Nanobody variants against the core-binding domain of XerC

A mostly helical surface that mixes hydrocarbon side chains with acids and bases poses a chemical problem: a binder must cover the greasy parts without leaving charged groups buried and unpaired. Here that surface belonged to the core-binding domain of the tyrosine recombinase XerC from Halalkalibacterium halodurans. None of these nanobodies was made or assayed, and all structures and outcomes were computed.

Target sequence: IQNDQWVSAFLLYLKMEKNHSPHTIVNYELDLRHFRDFMEQQSIPSFAAVSYAFVRHYLTVLYEQEYARSTVSRKLSTLRSFYQFLV

Starting nanobody: QVQLVESGGGLVQAGGSLRLSCAASGSSVTNYVTGWYRQAPGKQRELVAAILFKGIGVYGDFVKGRFTISRGNAKNTVYLQMNSLSVEDTAVYYCAAIKPDGGGDRLSYWGQGTQVTVSS

Predicted structure:
């Protein structure tokens, strides 16, 4: 519930305050959903419980699964933007 | 896996309205970012509108204010209400459903498209 509220607030912020393109907003939501699915697999229930070490683990798993470098970079950029918004 | 079928296209005079429907089967539309793309002859396919996982609508700059995307979860259908149409809106409109990456690439499902023709 709180995770959904944070994501919705972020996406509305991108839409209304930053005037990001719809493509960018769609990509951010898809990237955040992917990360949230990973959190759930790893029993991390909240974005607030995510550590720097956990993000590094996520990126390592993406590389092991042979995600393209551009895809990994985009996903990391999404996480940076999201957490900057939350602070 | 989701199958998408568009309907509601046709010929309309400039200034008129159309409502496109995208009926989904095989999976719930709420599992995807769903939206509408269009492609006019000789042009690249472009995003018209998308409805996000929690129902937030986003729109291309060219359609702001004229089009409204919505989702009927009980009918597993996504709609595009198009008002104040102009000749420049003439295109094939495609419904798309996009899942988060599952192995490095996004999984995208597309309908067959429905023609919208706006006459002056």

Numbering ran sequentially along each chain, without an antibody scheme. Every mutation was in the binder, and each candidate was compared with its parent, the best design so far.

1. The mutation p.Leu52Val shortened a CDR2 side chain that rested against target Leu11, Val26 and Glu29. The modelled interaction got weaker. Valine no longer reached Leu11, and binder Phe53 lost its backbone hydrogen bond to Glu29, suggesting that leucine helped seat the loop.

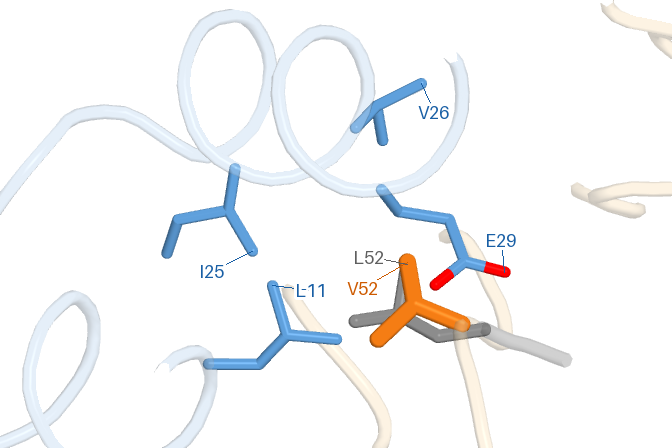
The p.Leu52Val site, with the old side chain gray, the new one orange, and target Leu11, Ile25, Val26 and Glu29 blue. Dashes in these pictures mark polar contacts in a single prediction; the text follows the consensus of the predictions, so the two can differ.

2. In CDR3, p.Asp101Ser and p.Gly104Arg came together. The aspartate had grazed target His34 and Tyr67, and the glycine target Tyr67 and Thr71. The modelled interaction held about level, and the parent stayed. Ser101 made a backbone hydrogen bond to Tyr67, which Arg104 merely brushed, while binder Ile98 lost contact with target Leu30.

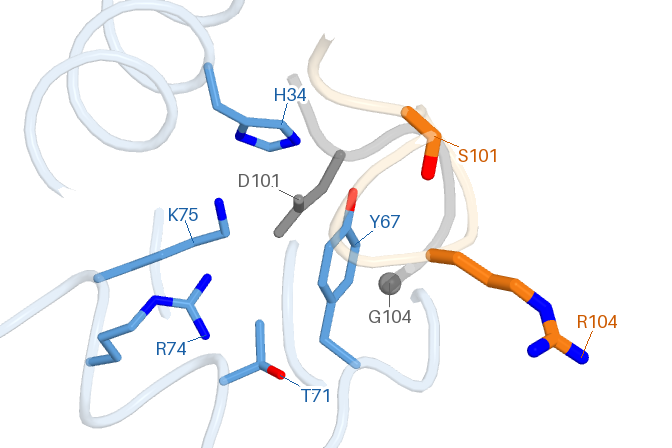
Mutations p.Asp101Ser and p.Gly104Arg, with target His34, Tyr67 and Thr71.

3. Alone, p.Asp101Ser replaced the same aspartate beside target His34 and Tyr67. The modelled interaction got stronger, and this candidate became the parent. The backbone hydrogen bond to Tyr67 appeared again, perhaps because a small, neutral residue let the loop settle. By comparison, Arg104 had apparently cancelled the benefit.

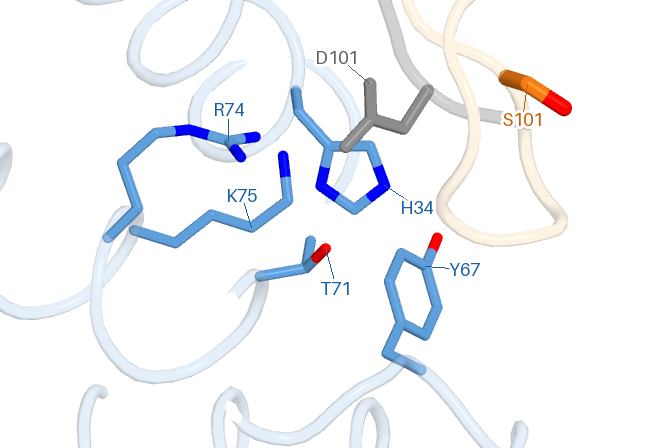
Mutation p.Asp101Ser, with target His34, Tyr67 and Thr71.

4. In CDR1, p.Val33Trp enlarged a residue lying against target Val26 and Leu30. The modelled interaction became much weaker. No reliable binding arrangement emerged, plausibly because the indole ring could not fit where valine had.

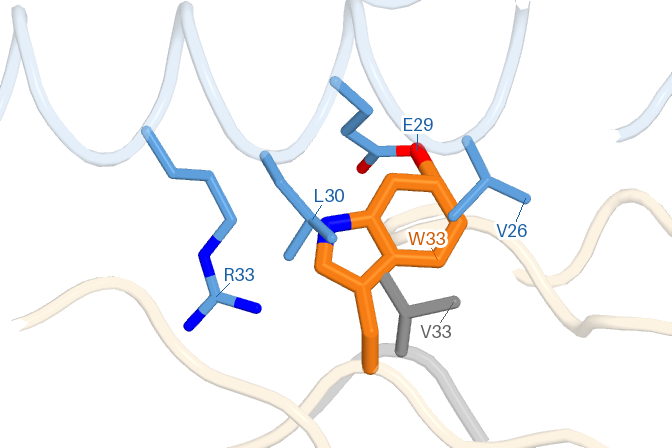
Mutation p.Val33Trp, with target Val26, Glu29, Leu30 and Arg33.

5. The mutation p.Lys99Met removed the charge from a CDR3 residue that only skimmed target Leu30. A weaker modelled interaction followed. Methionine touched Leu30 just as lightly. Binder Gly102 lost its backbone hydrogen bond to target Tyr67, but other hydrogen bonds formed, so the contacts gave no clear explanation.

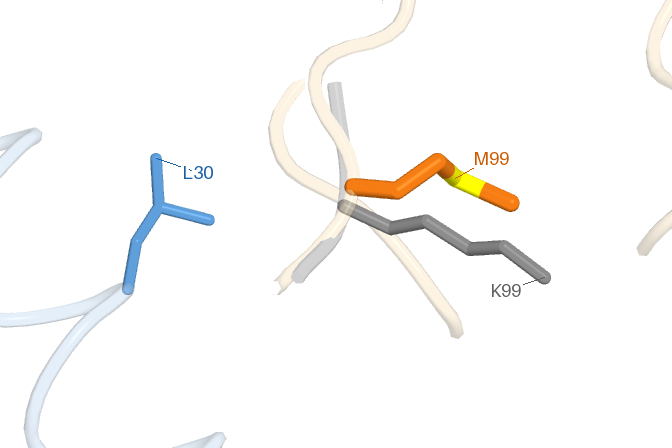
Mutation p.Lys99Met, with target Leu30.

6. This candidate combined p.Lys99Phe, at the edge of target Leu30, with p.Pro100Gln, where proline lay against target Arg33 and His34. The modelled interaction weakened. Phe99 remained peripheral, while Gln100 met Leu30 and hydrogen-bonded to target Asp31 and Lys75. Binder Val33 and Phe53 lost contact with Leu30, and binder Leu52 with target Leu11. The new polar bonds may not have repaid that lost packing, though neither mutation could be blamed alone.

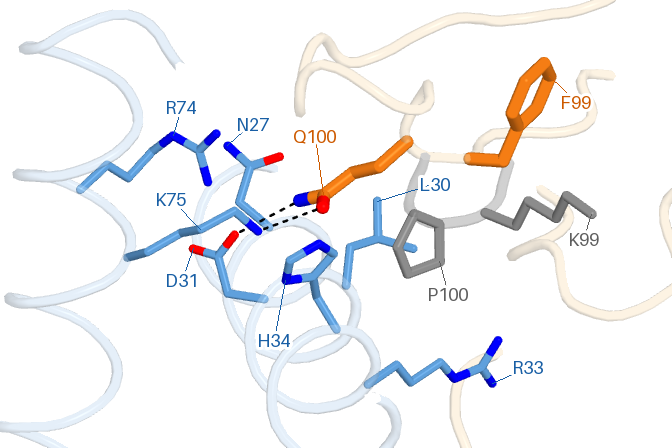
Mutations p.Lys99Phe and p.Pro100Gln, with target Leu30, Asp31, Arg33, His34 and Lys75.

7. With p.Pro100Trp, an aromatic residue replaced the proline against target Arg33 and His34. The modelled interaction was far weaker, and the binder could not be placed with confidence. Proline is compact and restricts the backbone, and either property may have mattered.

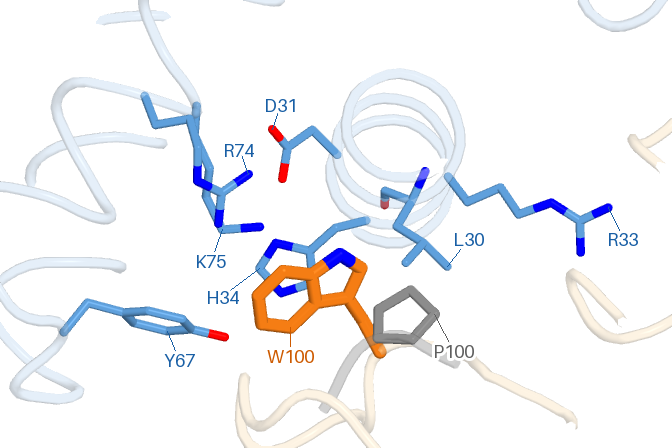
Mutation p.Pro100Trp, with target Leu30, Arg33 and His34.

8. The mutations p.Gly102Leu and p.Gly103Lys added side chains to CDR3, where Gly102 had a backbone hydrogen bond to target Tyr67 and Gly103 grazed that residue. The modelled interaction strengthened, and both were carried forward. Leu102 kept the bond and nestled against target His34, Asp37 and Phe38, whereas Lys103 only brushed target Gln65 and Tyr67. Added packing or reduced loop flexibility could have helped, but the mutations were not tried separately.

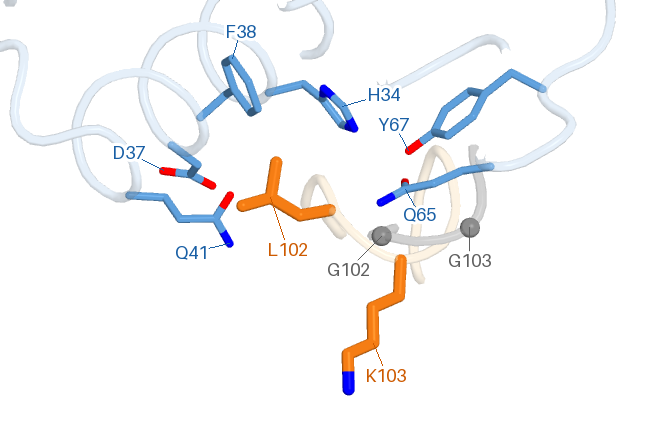
Mutations p.Gly102Leu and p.Gly103Lys, with target His34, Asp37, Phe38, Gln65 and Tyr67.

9. Next, p.Leu102Pro exchanged the leucine that touched target His34, Asp37 and Phe38 and bonded to target Tyr67. The modelled interaction was essentially unchanged, and leucine was retained. Proline lost the packing but kept the backbone hydrogen bond. Its rigidity may have compensated, or the packing may have mattered less than loop shape.

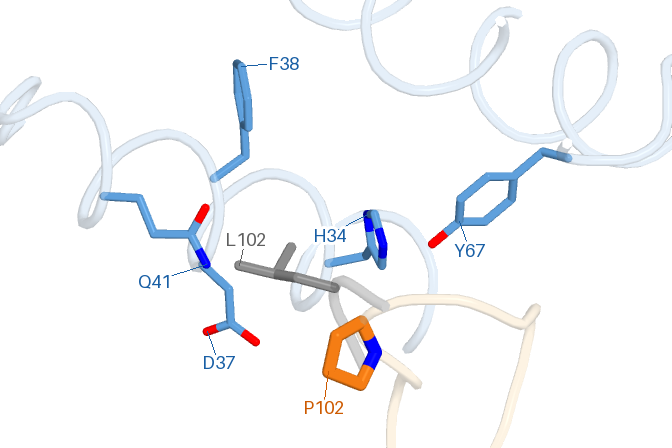
Mutation p.Leu102Pro, with target His34, Asp37, Phe38 and Tyr67.

10. The pair p.Lys99Trp and p.Leu102Gln altered the lysine skimming target Leu30 and the leucine against target His34, Asp37 and Phe38. The modelled interaction weakened sharply. Trp99 made little contact, and Gln102 lost the packing, although it had backbone hydrogen bonds to target His34 and Tyr67. Binder Ser101 lost its own bonds to both, suggesting a loop rearrangement that either mutation could have caused.

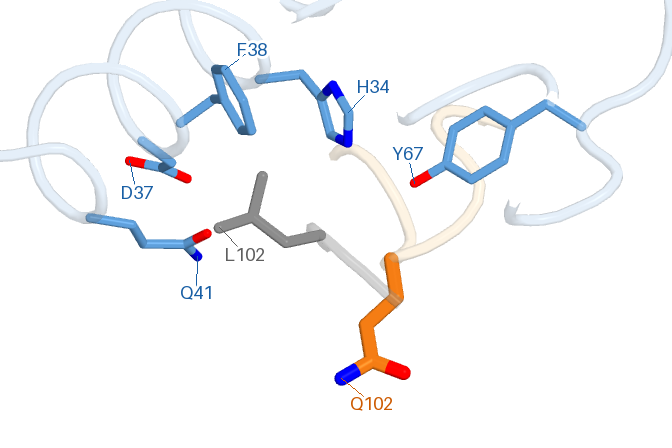
Mutation p.Leu102Gln, with target His34, Asp37, Phe38 and Tyr67.

11. The mutation p.Leu102Ser put a small polar residue where leucine met target His34, Asp37, Phe38 and Tyr67. This gave a weaker modelled interaction. Serine only grazed His34 and, unlike proline, gave up the backbone bond to Tyr67 as well as the packing. Neighbouring binder residues formed new backbone bonds, apparently without making up the loss.

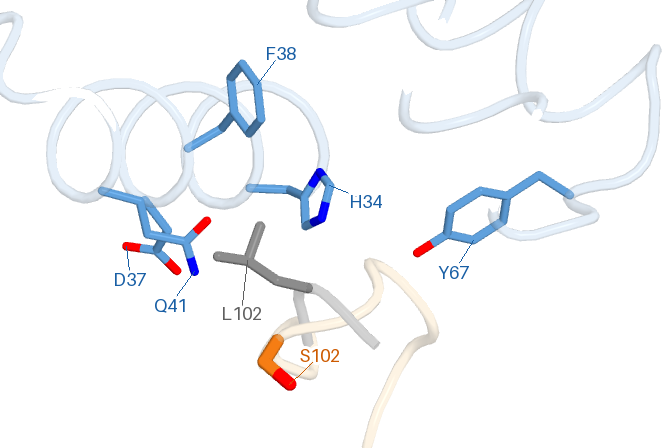
Mutation p.Leu102Ser, with target His34, Asp37, Phe38 and Tyr67.

12. Two loops changed with p.Leu52Glu and p.Ile98Tyr. The CDR2 leucine had touched target Leu11, Val26 and Glu29, and the CDR3 isoleucine target Leu30. The modelled interaction got much weaker, leaving no trustworthy pose. An acid beside Glu29 and a bulky ring against Leu30 were both plausible causes.

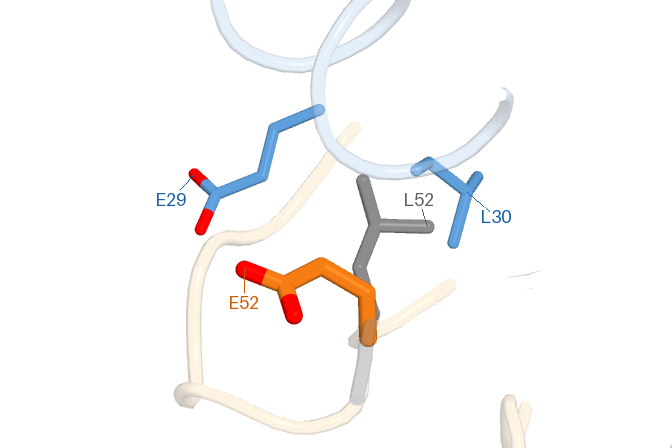
Mutation p.Leu52Glu, with the old binder laid onto the new pose and target Glu29 and Leu30 drawn.

13. With p.Leu52Asn, an amide of similar size replaced the leucine against target Leu11, Val26 and Glu29. The modelled interaction probably got weaker. Asparagine hydrogen-bonded to Glu29 but left both hydrophobic partners, and binder Phe53 lost its backbone bond to Glu29. As with valine, the loop seemed less well seated.

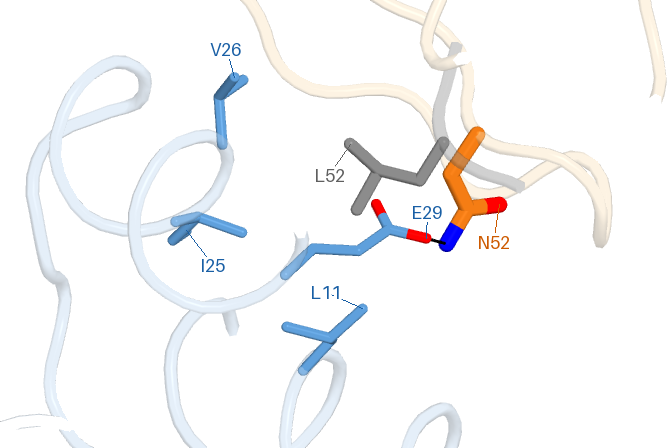
Mutation p.Leu52Asn, with target Leu11, Ile25, Val26 and Glu29.

14. In CDR2, p.Gly57Ile replaced a glycine whose backbone hydrogen-bonded to target Lys15. The modelled interaction grew stronger, making this the new parent. Ile57 kept that bond and added no target contact itself. Binder Ile56 gained contact with target Leu11, while binder Val33 lost target Val26. The benefit was presumably indirect, perhaps through a stiffer backbone.

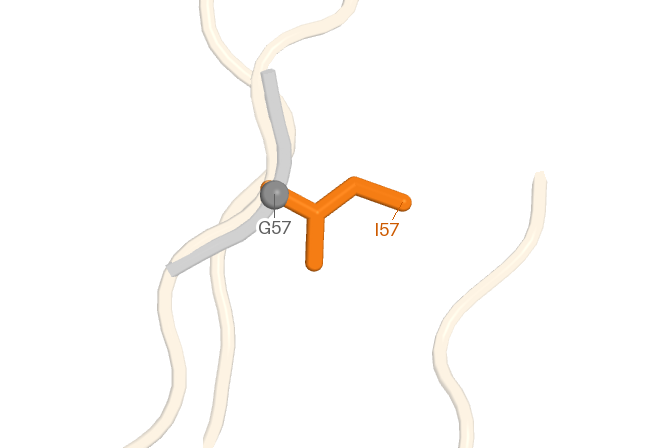
Mutation p.Gly57Ile, with no target residue close enough to be drawn.

15. Also in CDR2, p.Phe53Met accompanied p.Lys54Thr. The phenylalanine had covered target Glu29, Leu30 and Arg33, and the lysine had formed a salt bridge with target Asp4. Little changed in the strength of the modelled interaction, so the parent stayed. Met53 kept the backbone bond to Glu29 but lost Leu30, while Thr54 traded the salt bridge for contact with target Ser8 and hydrogen bonds to Glu29. Gains and losses apparently balanced.

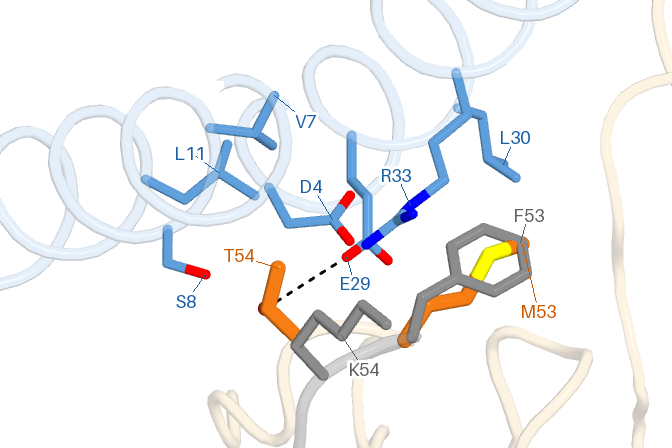
Mutations p.Phe53Met and p.Lys54Thr, with target Asp4, Ser8, Glu29, Leu30 and Arg33.

16. In CDR3, p.Ser101Tyr and p.Gly104Leu replaced a serine with backbone bonds to target His34 and Tyr67 and a glycine grazing Tyr67. The modelled interaction stayed about the same, and neither mutation was kept. Tyr101 retained only the His34 bond, and Leu104 scarcely met Tyr67, suggesting that the extra bulk found little to grip.

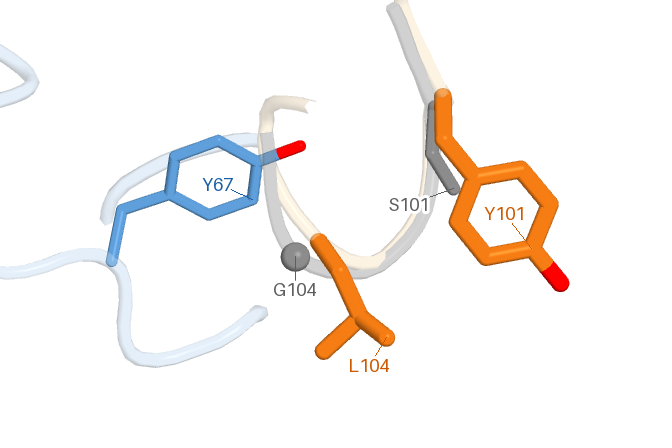
Mutations p.Ser101Tyr and p.Gly104Leu, with target Tyr67.

Candidate 14 ranked best in the series, carrying p.Gly57Ile, p.Asp101Ser, p.Gly102Leu and p.Gly103Lys. Its modelled interaction was far stronger than that of the starting nanobody, and its interface was predicted with confidence.

Final nanobody: QVQLVESGGGLVQAGGSLRLSCAASGSSVTNYVTGWYRQAPGKQRELVAAILFKGIIVYGDFVKGRFTISRGNAKNTVYLQMNSLSVEDTAVYYCAAIKPSLKGDRLSYWGQGTQVTVSS

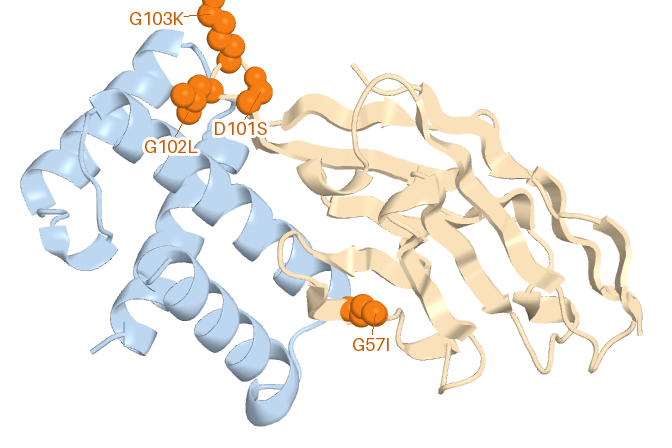
The whole final complex, with the target pale blue, the binder pale orange and side chains that differ from the start as orange spheres.

The predictions favored modest-sized hydrophobic side chains around target Val26 and Leu30, supplied by binder Val33, Leu52 and Ile98, with compact Pro100 against target Arg33 and His34. Binder Leu47, Ile56 and Val58 extended that nonpolar surface. Backbone hydrogen bonds tied binder positions 53 and 57 to target Glu29 and Lys15, and positions 101 and 102 to target Tyr67. Binder Asp105 paired with target Arg74 and Lys75, and binder Arg106 with target Asp31, although no mutation probed these salt bridges.

In the binder's loops, the predictions preferred isoleucine over glycine at 57, lysine at 99, serine over aspartate at 101, and leucine or proline at 102, while tolerating methionine and threonine together at 53 and 54. They disfavored tryptophan at 33 or 100, serine at 102, and a shorter or, less certainly, polar residue at 52. New hydrogen bonds gained at the expense of hydrophobic packing generally brought no predicted advantage.